# A nanobody against an SGNH hydrolase-type esterase

The surface this nanobody covers is a patchwork of helices and loops, where glutamates and small polar residues lie beside a hydrophobic patch. It belongs to the target, a bacterial SGNH hydrolase-type esterase domain-containing protein. All structures and binding effects described here are computed, and none has been measured.

Target sequence: MEIAGKTVAFLGDSITEGVGVSEISKRYTDVFGALTGAVVLNYGISGTRIAKQKNPSPTEQWDLDFISRVDVMDRFADAVVVFGGTNDFGHGDAPLGKFTDRTEYTFYGACHVLYRKLIEKYPDAEIVIVTPLHRLSESAEINEYGLPCAPLKKYVEAIREVAEYYSLPLLDLYKNSGMQPSVEILREKYMPDGLHPSDAGAEKIADKLRDFFLSL

Starting nanobody: EVQLVESGGGLVQPGGSLRLSCAASGFIFEFHPMSWVRQAPGKGLEWVATISHSGKKTDYVDSVQGRFTISRDNAKKSLYLQMNSLRAEDTAVYYCARPMGYHLRSTTNLDKRGQGTLVTVSS

A model of the two together, with the target as the first chain:
Amino acid sequence: MEIAGKTVAFLGDSITEGVGVSEISKRYTDVFGALTGAVVLNYGISGTRIAKQKNPSPTEQWDLDFISRVDVMDRFADAVVVFGGTNDFGHGDAPLGKFTDRTEYTFYGACHVLYRKLIEKYPDAEIVIVTPLHRLSESAEINEYGLPCAPLKKYVEAIREVAEYYSLPLLDLYKNSGMQPSVEILREKYMPDGLHPSDAGAEKIADKLRDFFLSL
Amino acid sequence: EVQLVESGGGLVQPGGSLRLSCAASGFIFEFHPMSWVRQAPGKGLEWVATISHSGKKTDYVDSVQGRFTISRDNAKKSLYLQMNSLRAEDTAVYYCARPMGYHLRSTTNLDKRGQGTLVTVSS
């Protein structure tokens, strides 16, 4: 897909908002825009999850779930990039659920609701799904707020499965980002806090996203 | 193209009041927490107050607690700071700012900051 001059909307969390980079122009969305000539619409909001929560979060901004935010995104986009799920693991109260779920209150169900909603809003756009990056403590079964969770890989598997169900293009950064923070030299270079990309990490994401769009 | 434009500064006597305004554009204002920060002459930036995206939660630096009130109007894309019982130490350039990430009491994680409006408290 030729993307120069095209409008690309980014639905995401703190990684999309640019936490961890030295300045806003270094976040992966803006690096992608500079590499490709795309018009970037950044809808990243830190701490946010795909699924709705049963209980209010300590930080109320975290409850701006991806599903609800689709309604306020620009009416037009040539492409939409969805990069979420790490906070569903990290501090969410929605259980993983199962593939057949269609409720906003399980992770599987929320992915179904979200992807269908995006297809209906943007029927002519490329909708690209991005899997979460590796992060420190990703094998935990109790998250950072003491809530039960599945290991992060189970959320990645859910995203892969639901994206396939709707025939949506998937960029699998869990599998092939080259950024594994459990390896210290990679953490220091790409993800110093074990979660958020550095400038170098954001450049690597932007390069992979550009190459992925060229293949479509 | 995020723009933050402050207004309402001026010269006021100790004990007086001022109301600062900030007009926001270029982003979905109602999705973001907003802050006021200030810079006294010859000093670094000091965090003053933050308000959550919905307006339901507010937080203030101790020196202004009980005297200043941060508020927002999401329909008008506007942020406000009502400053009462002003003191000479409140003299500063006041900036409207959009914090980035999780550190809402910080001056180092500011995504955008306006041009500022000068408040002078002088007897």
């Amino acid at each position: 897909m030729e993307i120069a001059g095209k409008t690309v909307a980014f639905l995401g969390d703190s990684i999309t908002e640019g936490v961890g980079v030295s300045e806003i122009s270094k976040r992966y969305t803006d690096v992608f825009g500079a590499l490709t000539g795309a018009v970037v619409l950044n809808y990243g909001i830190s701490g946010t999850r795909i699924a709705k929560q049963k209980n209010p979060s300590p930080t109320e901004q975290w409850d701006l779930d991806f599903i609800s935010r689709v309604d306020v995104m620009d009416r037009f986009a040539d492409a939409v990039v969805v990069f979420g799920g790490t906070n569903d693991f990290g501090h969410g109260d929605a259980p993983l659920g199962k593939f057949t779920d269609r409720t906003e209150y399980t992770f599987y169900g929320a992915c179904h609701v979200l992807y269908r909603k995006l297809i209906e809003k943007y029927p002519d756009a490329e909708i690209v799904i991005v899997t979460p990056l590796h992060r420190l403590s990703e094998s935990a079964e109790i998250n950072e707020y003491g809530l039960p969770c599945a290991p992060l890989k189970k959320y990645v598997e859910a995203i892969r499965e639901v994206a396939e169900y709707y025939s949506l293009p998937l960029l699998d950064l869990y599998k092939n980002s080259g950024m594994q923070p459990s390896v210290e030299i990679l953490r220091e270079k790409y993800m110093p806090d074990g979660l958020h990309p550095s400038d170098a990490g954001a450049e690597k994401i932007a390069d992979k996203l550009r190459d992925f769009f060229l293949s479509l | 193209e995020v723009q933050l434009v402050e207004s309402g500064g001026g010269l006021v006597q100790p004990g007086g009041s001022l109301r600062l305004s900030c007009a926001a554009s270029g982003f979905i204002f109602e999705f973001h927490p907003m802050s006021w920060v200030r810079q006294a002459p010859g000093k670094g930036l000091e965090w003053v107050a933050t308000i959550s995206h919905s307006g339901k939660k507010t937080d203030y630096v101790d020196s202004v607690q009980g005297r200043f009130t941060i508020s927002r109007d999401n329909a008008k894309k506007s942020l406000y700071l009502q400053m009462n019982s002003l003191r000479a130490e409140d003299t500063a350039v006041y900036y409207c700012a959009r914090p980035m990430g999780y550190h809402l009491r910080s001056t180092t994680n500011l995504d955008k900051r306006g041009q500022g409006t000068l408040v002078t408290v002088s007897s």

Numbering runs sequentially along each chain, without an antibody scheme. Every swap is in the binder, and each mutant is compared with the baseline, the best design so far.

## CDR3 and CDR2 beside the target's glutamates

After Gly101Ile in CDR3, does the binder hold the target more or less avidly? Less avidly, by prediction. Gly101 only grazes the target's Glu17, Val19 and Ser46, and with isoleucine the binder cannot be placed reliably. There may be too little room for a branched side chain.

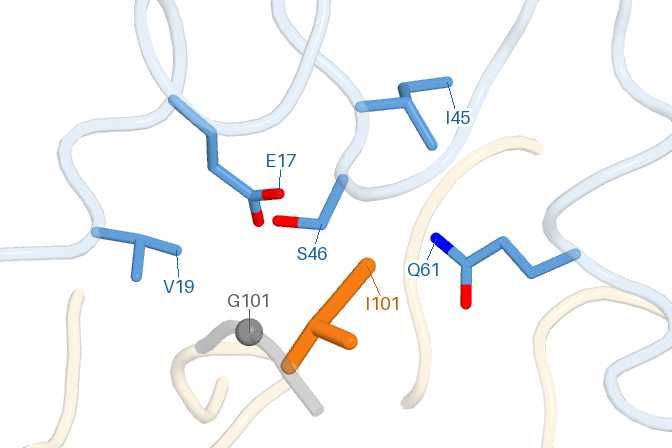
Gly101Ile near target Glu17, Val19 and Ser46, with the old residue gray, the new one orange and the target's residues blue. The close-ups each come from a single predicted structure, whose polar contacts are dashed; the discussion ignores those that don't recur across predictions.

Is binding preserved, improved or reduced following Ser52Tyr in CDR2? It is predicted to be reduced. Ser52 rests against the target's Glu60 and hydrogen-bonds to it, while the mutant finds no dependable fit. Tyrosine keeps a hydroxyl but probably carries it too far out.

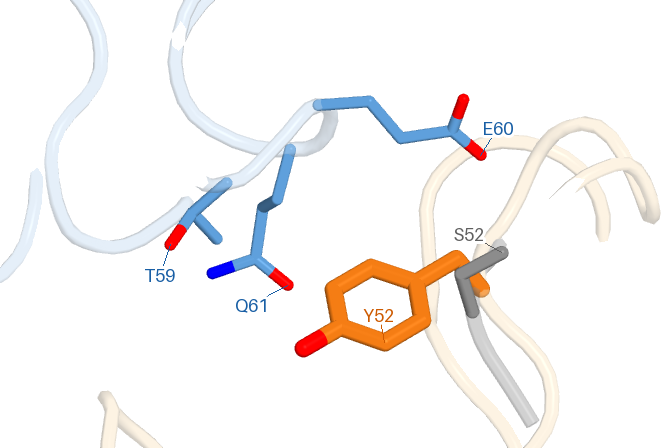
Ser52Tyr beside target Thr59, Glu60 and Gln61.

Does Met100Ile in CDR3 weaken the interaction? No, the modelled interaction tightens, and this mutant becomes the baseline. Both side chains lie against the target's Glu17 and Gly18. Elsewhere, binder Asp111 trades its closeness to the like-charged Glu17 for contact with target Ile24, which may help. That explanation is incomplete: binder Arg98 also approaches the target's positive Arg27, Ser52 stops packing against target Glu60, and Lys57 loses its hydrogen bond to the backbone of target Pro58.

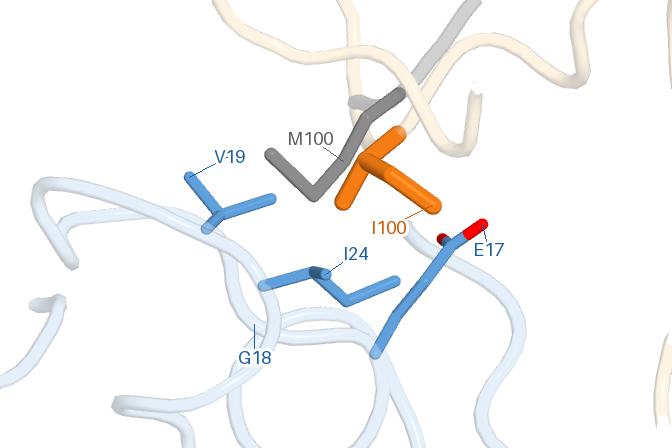
Met100Ile with target Glu17, Gly18, Val19 and Ile24.

## CDR1 and CDR2 along the hydrophobic patch

With Ile28Leu in CDR1 and Lys57Asn in CDR2, is the target bound more or less avidly? Less avidly, the prediction suggests. Leucine keeps isoleucine's contacts with target Tyr43 and Val72. Asn57 hydrogen-bonds to target Glu60, where lysine only brushed Pro58, but binder Phe31 loses its backbone hydrogen bond to target Gln61. Neither swap can be blamed alone.

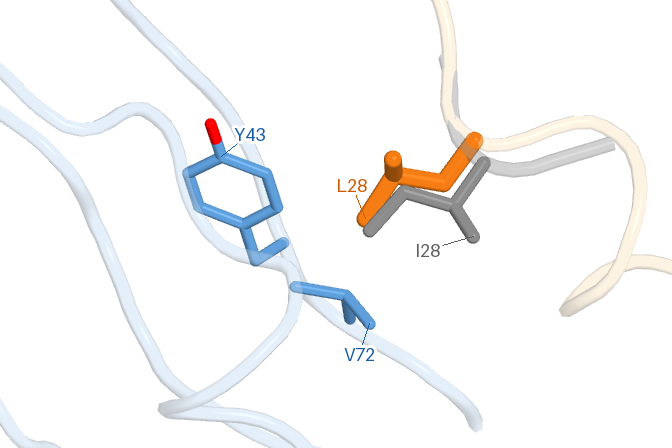
Ile28Leu beside target Tyr43 and Val72.

Does His53Tyr in CDR2 preserve, improve or reduce binding? It reduces predicted binding. Histidine lies against the target's Glu60 and Gln61, and tyrosine reaches Leu64 as well. Binder Asp111 loses contact with target Ile24, although Arg98 escapes the like charge of target Arg27. These mixed changes do not clearly explain the decline.

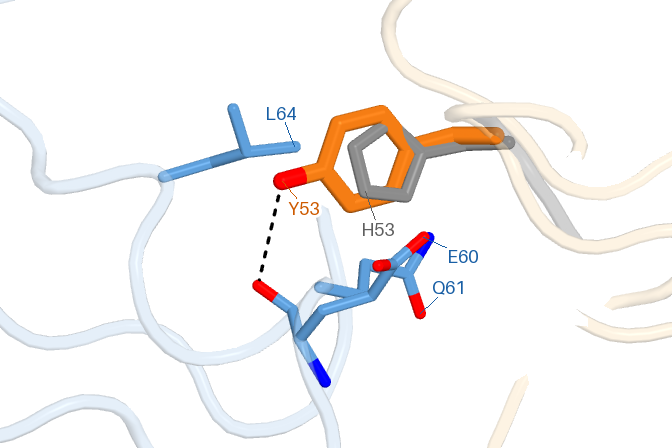
His53Tyr with target Glu60, Gln61 and Leu64.

## CDR3 and CDR1 around the target's Glu17 and Ser46

Do Pro99Arg and Tyr102Ser, both in CDR3, weaken the interaction? Yes, it is computed to weaken, and no convincing complex forms. Pro99 hardly meets target Glu17, whereas Tyr102 hydrogen-bonds to target Ser14 and nestles against Ser14, Ser46, Gly47 and Trp62. Losing either the ring's broad contact or proline's stiffness could be responsible.

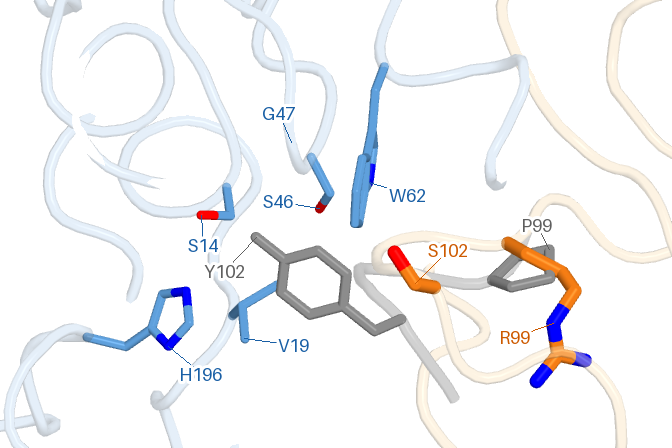
Tyr102Ser and Pro99Arg with target Ser14, Ser46, Gly47 and Trp62.

After Gly101Arg and Asn109Met in CDR3, does the binder bind more or less avidly? Far less avidly, by prediction, with no reliable placement. Asn109 has no lasting target contact, while Gly101 skims the target's Glu17, Val19 and Ser46. Crowding at 101 would fit the isoleucine result, but Met109 may contribute.

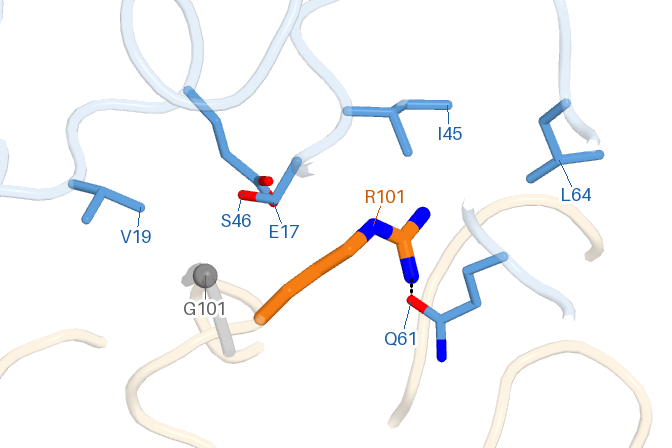
Gly101Arg near target Glu17, Val19, Ser46 and Gln61.

Is binding preserved, improved or reduced following His32Arg in CDR1? Reduced, according to the prediction. Histidine lightly touches the target's Glu17, Gly44, Ile45 and Gln61, and arginine leaves the binder's position uncertain. A nearby glutamate is apparently not enough to accommodate this long, positive side chain.

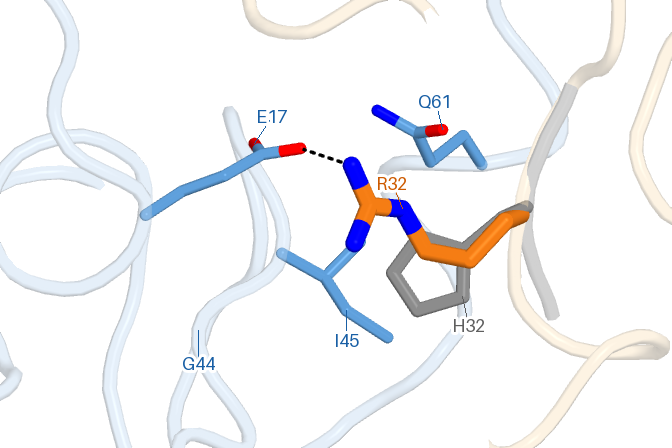
His32Arg among target Glu17, Gly44, Ile45 and Gln61.

## Where CDR1 and CDR2 meet the target's Leu64

Does combining Phe31Leu with His53Tyr weaken the interaction? No, it is predicted to tighten, and both swaps enter the baseline. Leu31 keeps phenylalanine's contacts with target Ile45 and Leu64, but gives up Arg69, Val72 and the backbone hydrogen bond to Gln61. Tyr53 again adds target Leu64, and binder Ser52 settles back against Glu60.

Since His53Tyr alone loses to the same baseline, Phe31Leu makes the difference when tyrosine is present. Perhaps the smaller leucine shares Leu64 with it more comfortably. Leucine paired with His53 is untested.

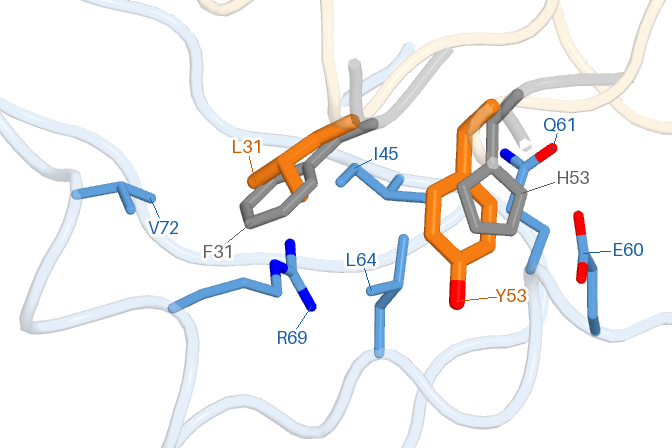
Phe31Leu and His53Tyr with target Ile45, Glu60, Gln61, Leu64, Arg69 and Val72.

After Tyr53Asn, is the target held more or less avidly? Less avidly, in the modelled complex. Asparagine keeps contact with target Glu60 but loses Gln61 and Leu64, suggesting that the ring's reach is useful.

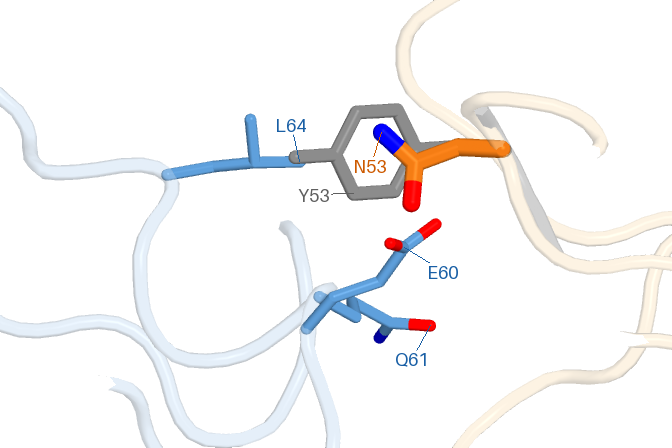
Tyr53Asn beside target Glu60, Gln61 and Leu64.

Is binding preserved, improved or reduced with Leu31Tyr and Gly101Ser? Predicted binding is greatly reduced. Leu31's packing against target Ile45 and Leu64, and Gly101's light touch on Glu17, Val19 and Ser46, give way to an uncertain arrangement. A ring at 31 may again sit poorly with Tyr53, or even serine may be too much at 101.

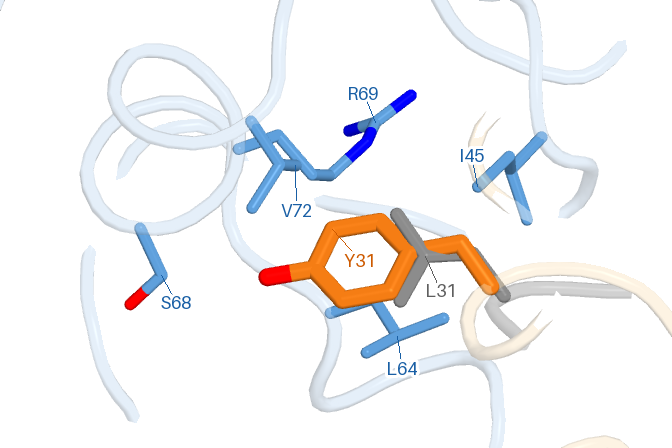
Leu31Tyr near target Ile45, Leu64, Arg69 and Val72.

## Backbone shape and aromatic contacts across the loops

Does Pro99Ser in CDR3 weaken the interaction? Yes, the computed interaction weakens sharply, leaving no trustworthy fit. Pro99 only skirts target Glu17, so direct contact explains little. Its ring restricts the backbone and may hold CDR3 in shape.

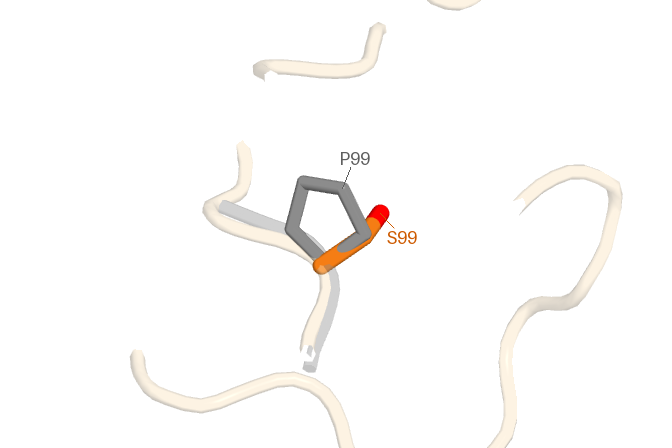
Pro99Ser, with no target residue close enough to draw.

After Tyr53Glu in CDR2, does the binder bind more or less avidly? It is expected to bind far less avidly. Tyrosine spans the target's Glu60, Gln61 and Leu64, whereas the mutant has no settled position. Glutamate removes the ring and brings a negative charge that Glu60 probably repels.

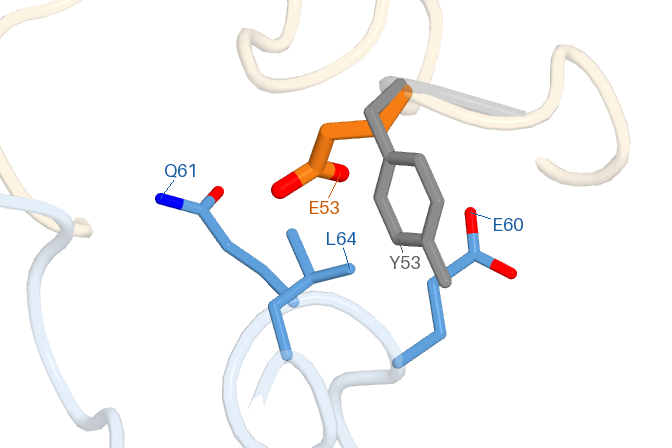
Tyr53Glu laid onto the earlier design's pose, beside target Glu60, Gln61 and Leu64.

Is binding preserved, improved or reduced following Tyr53Trp? Greatly reduced, by prediction. Tryptophan retains tyrosine's contacts with target Glu60, Gln61 and Leu64, and even adds hydrogen bonds to Glu60's side chain and backbone. The contacts do not explain this loss.

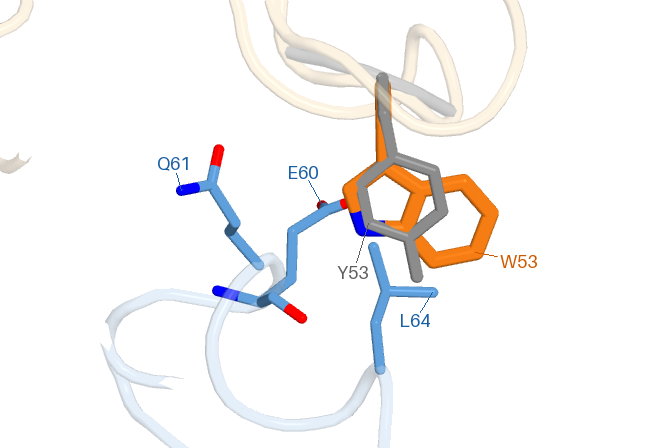
Tyr53Trp with target Glu60, Gln61 and Leu64.

Does Tyr102Gly in CDR3 weaken the interaction? Yes, the predicted weakening is large, and the binder cannot be placed with confidence. Tyr102 lies against target Ser14, Ser46 and Gly47, hydrogen-bonding to Ser14 and the Gly47 backbone. Glycine removes that side chain and may also loosen the loop. Made alone, this swap points to Tyr102 as an anchor.

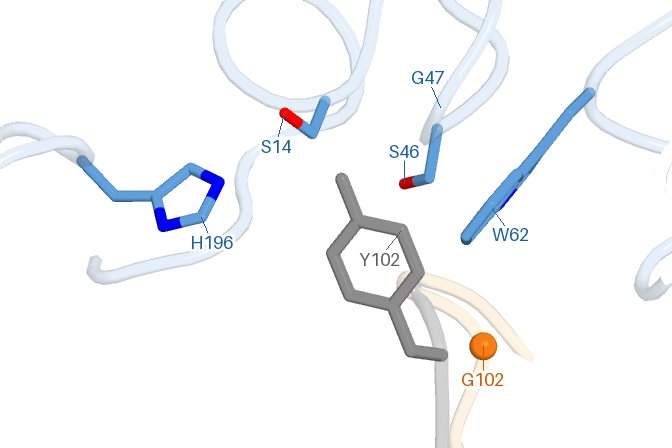
Tyr102Gly near target Ser14, Ser46, Gly47, Trp62 and His196.

After Ile28Pro in CDR1, is the target bound more or less avidly? More avidly, by prediction, and the swap is kept. Proline touches target Tyr43 and Val72, as isoleucine does. Its binder neighbours gain contacts, Leu31 with target Val72 and His32 with Ile45, although Ser52's packing and Ser54's backbone hydrogen bond to target Glu60 are lost. Proline may shape CDR1 to suit the hydrophobic patch.

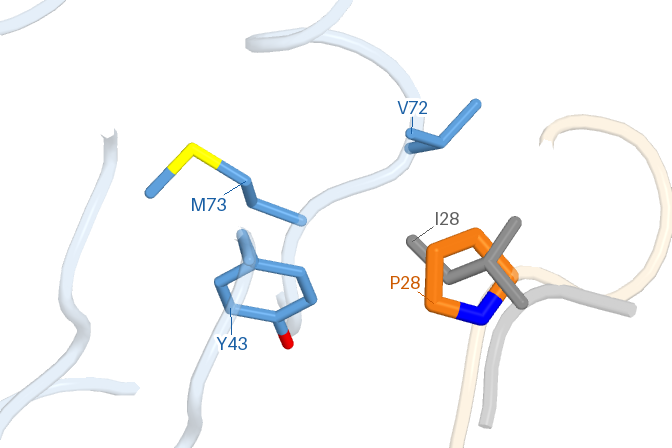
Ile28Pro beside target Tyr43, Val72 and Met73.

## The whole interface

The best design carries Ile28Pro, Phe31Leu, His53Tyr and Met100Ile. It is predicted to bind far better than the starting nanobody, with moderate confidence in its modelled interface.

Final sequence: EVQLVESGGGLVQPGGSLRLSCAASGFPFELHPMSWVRQAPGKGLEWVATISYSGKKTDYVDSVQGRFTISRDNAKKSLYLQMNSLRAEDTAVYYCARPIGYHLRSTTNLDKRGQGTLVTVSS

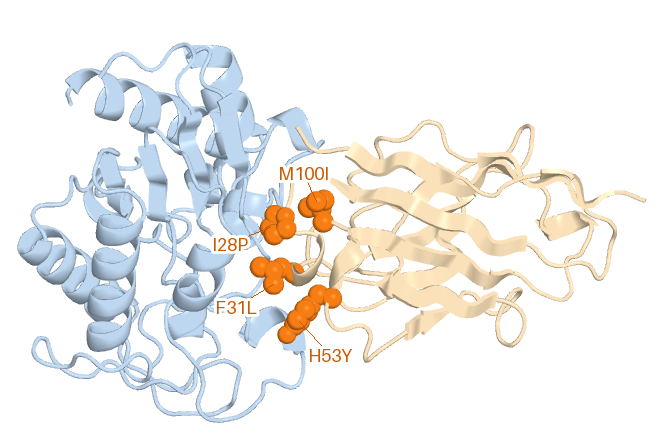
The final complex, with the target pale blue, the binder pale orange and side chains that differ from the start as orange spheres.

What does this target want from a binder? Over its Tyr43, Ile45, Leu64 and Val72, the predictions favor compact nonpolar side chains, namely Pro28 and Leu31. Around its Glu60, they favor small hydrogen-bonding residues, Ser52 and Ser54, with Tyr53 reaching to Leu64 when paired with Leu31. In CDR3, they favor Ile100 against target Glu17 and Ile24, and Tyr102's ring and hydrogen bonds at target Ser14 and Gly47, with Pro99 and Gly101 probably preserving the loop's shape.

The predictions argue against tyrosine at binder position 52, arginine at 32, and asparagine, glutamate or tryptophan at 53. Every mutant that replaces Pro99, Gly101 or Tyr102 also fares worse, and extra contacts alone are no promise of stronger predicted binding.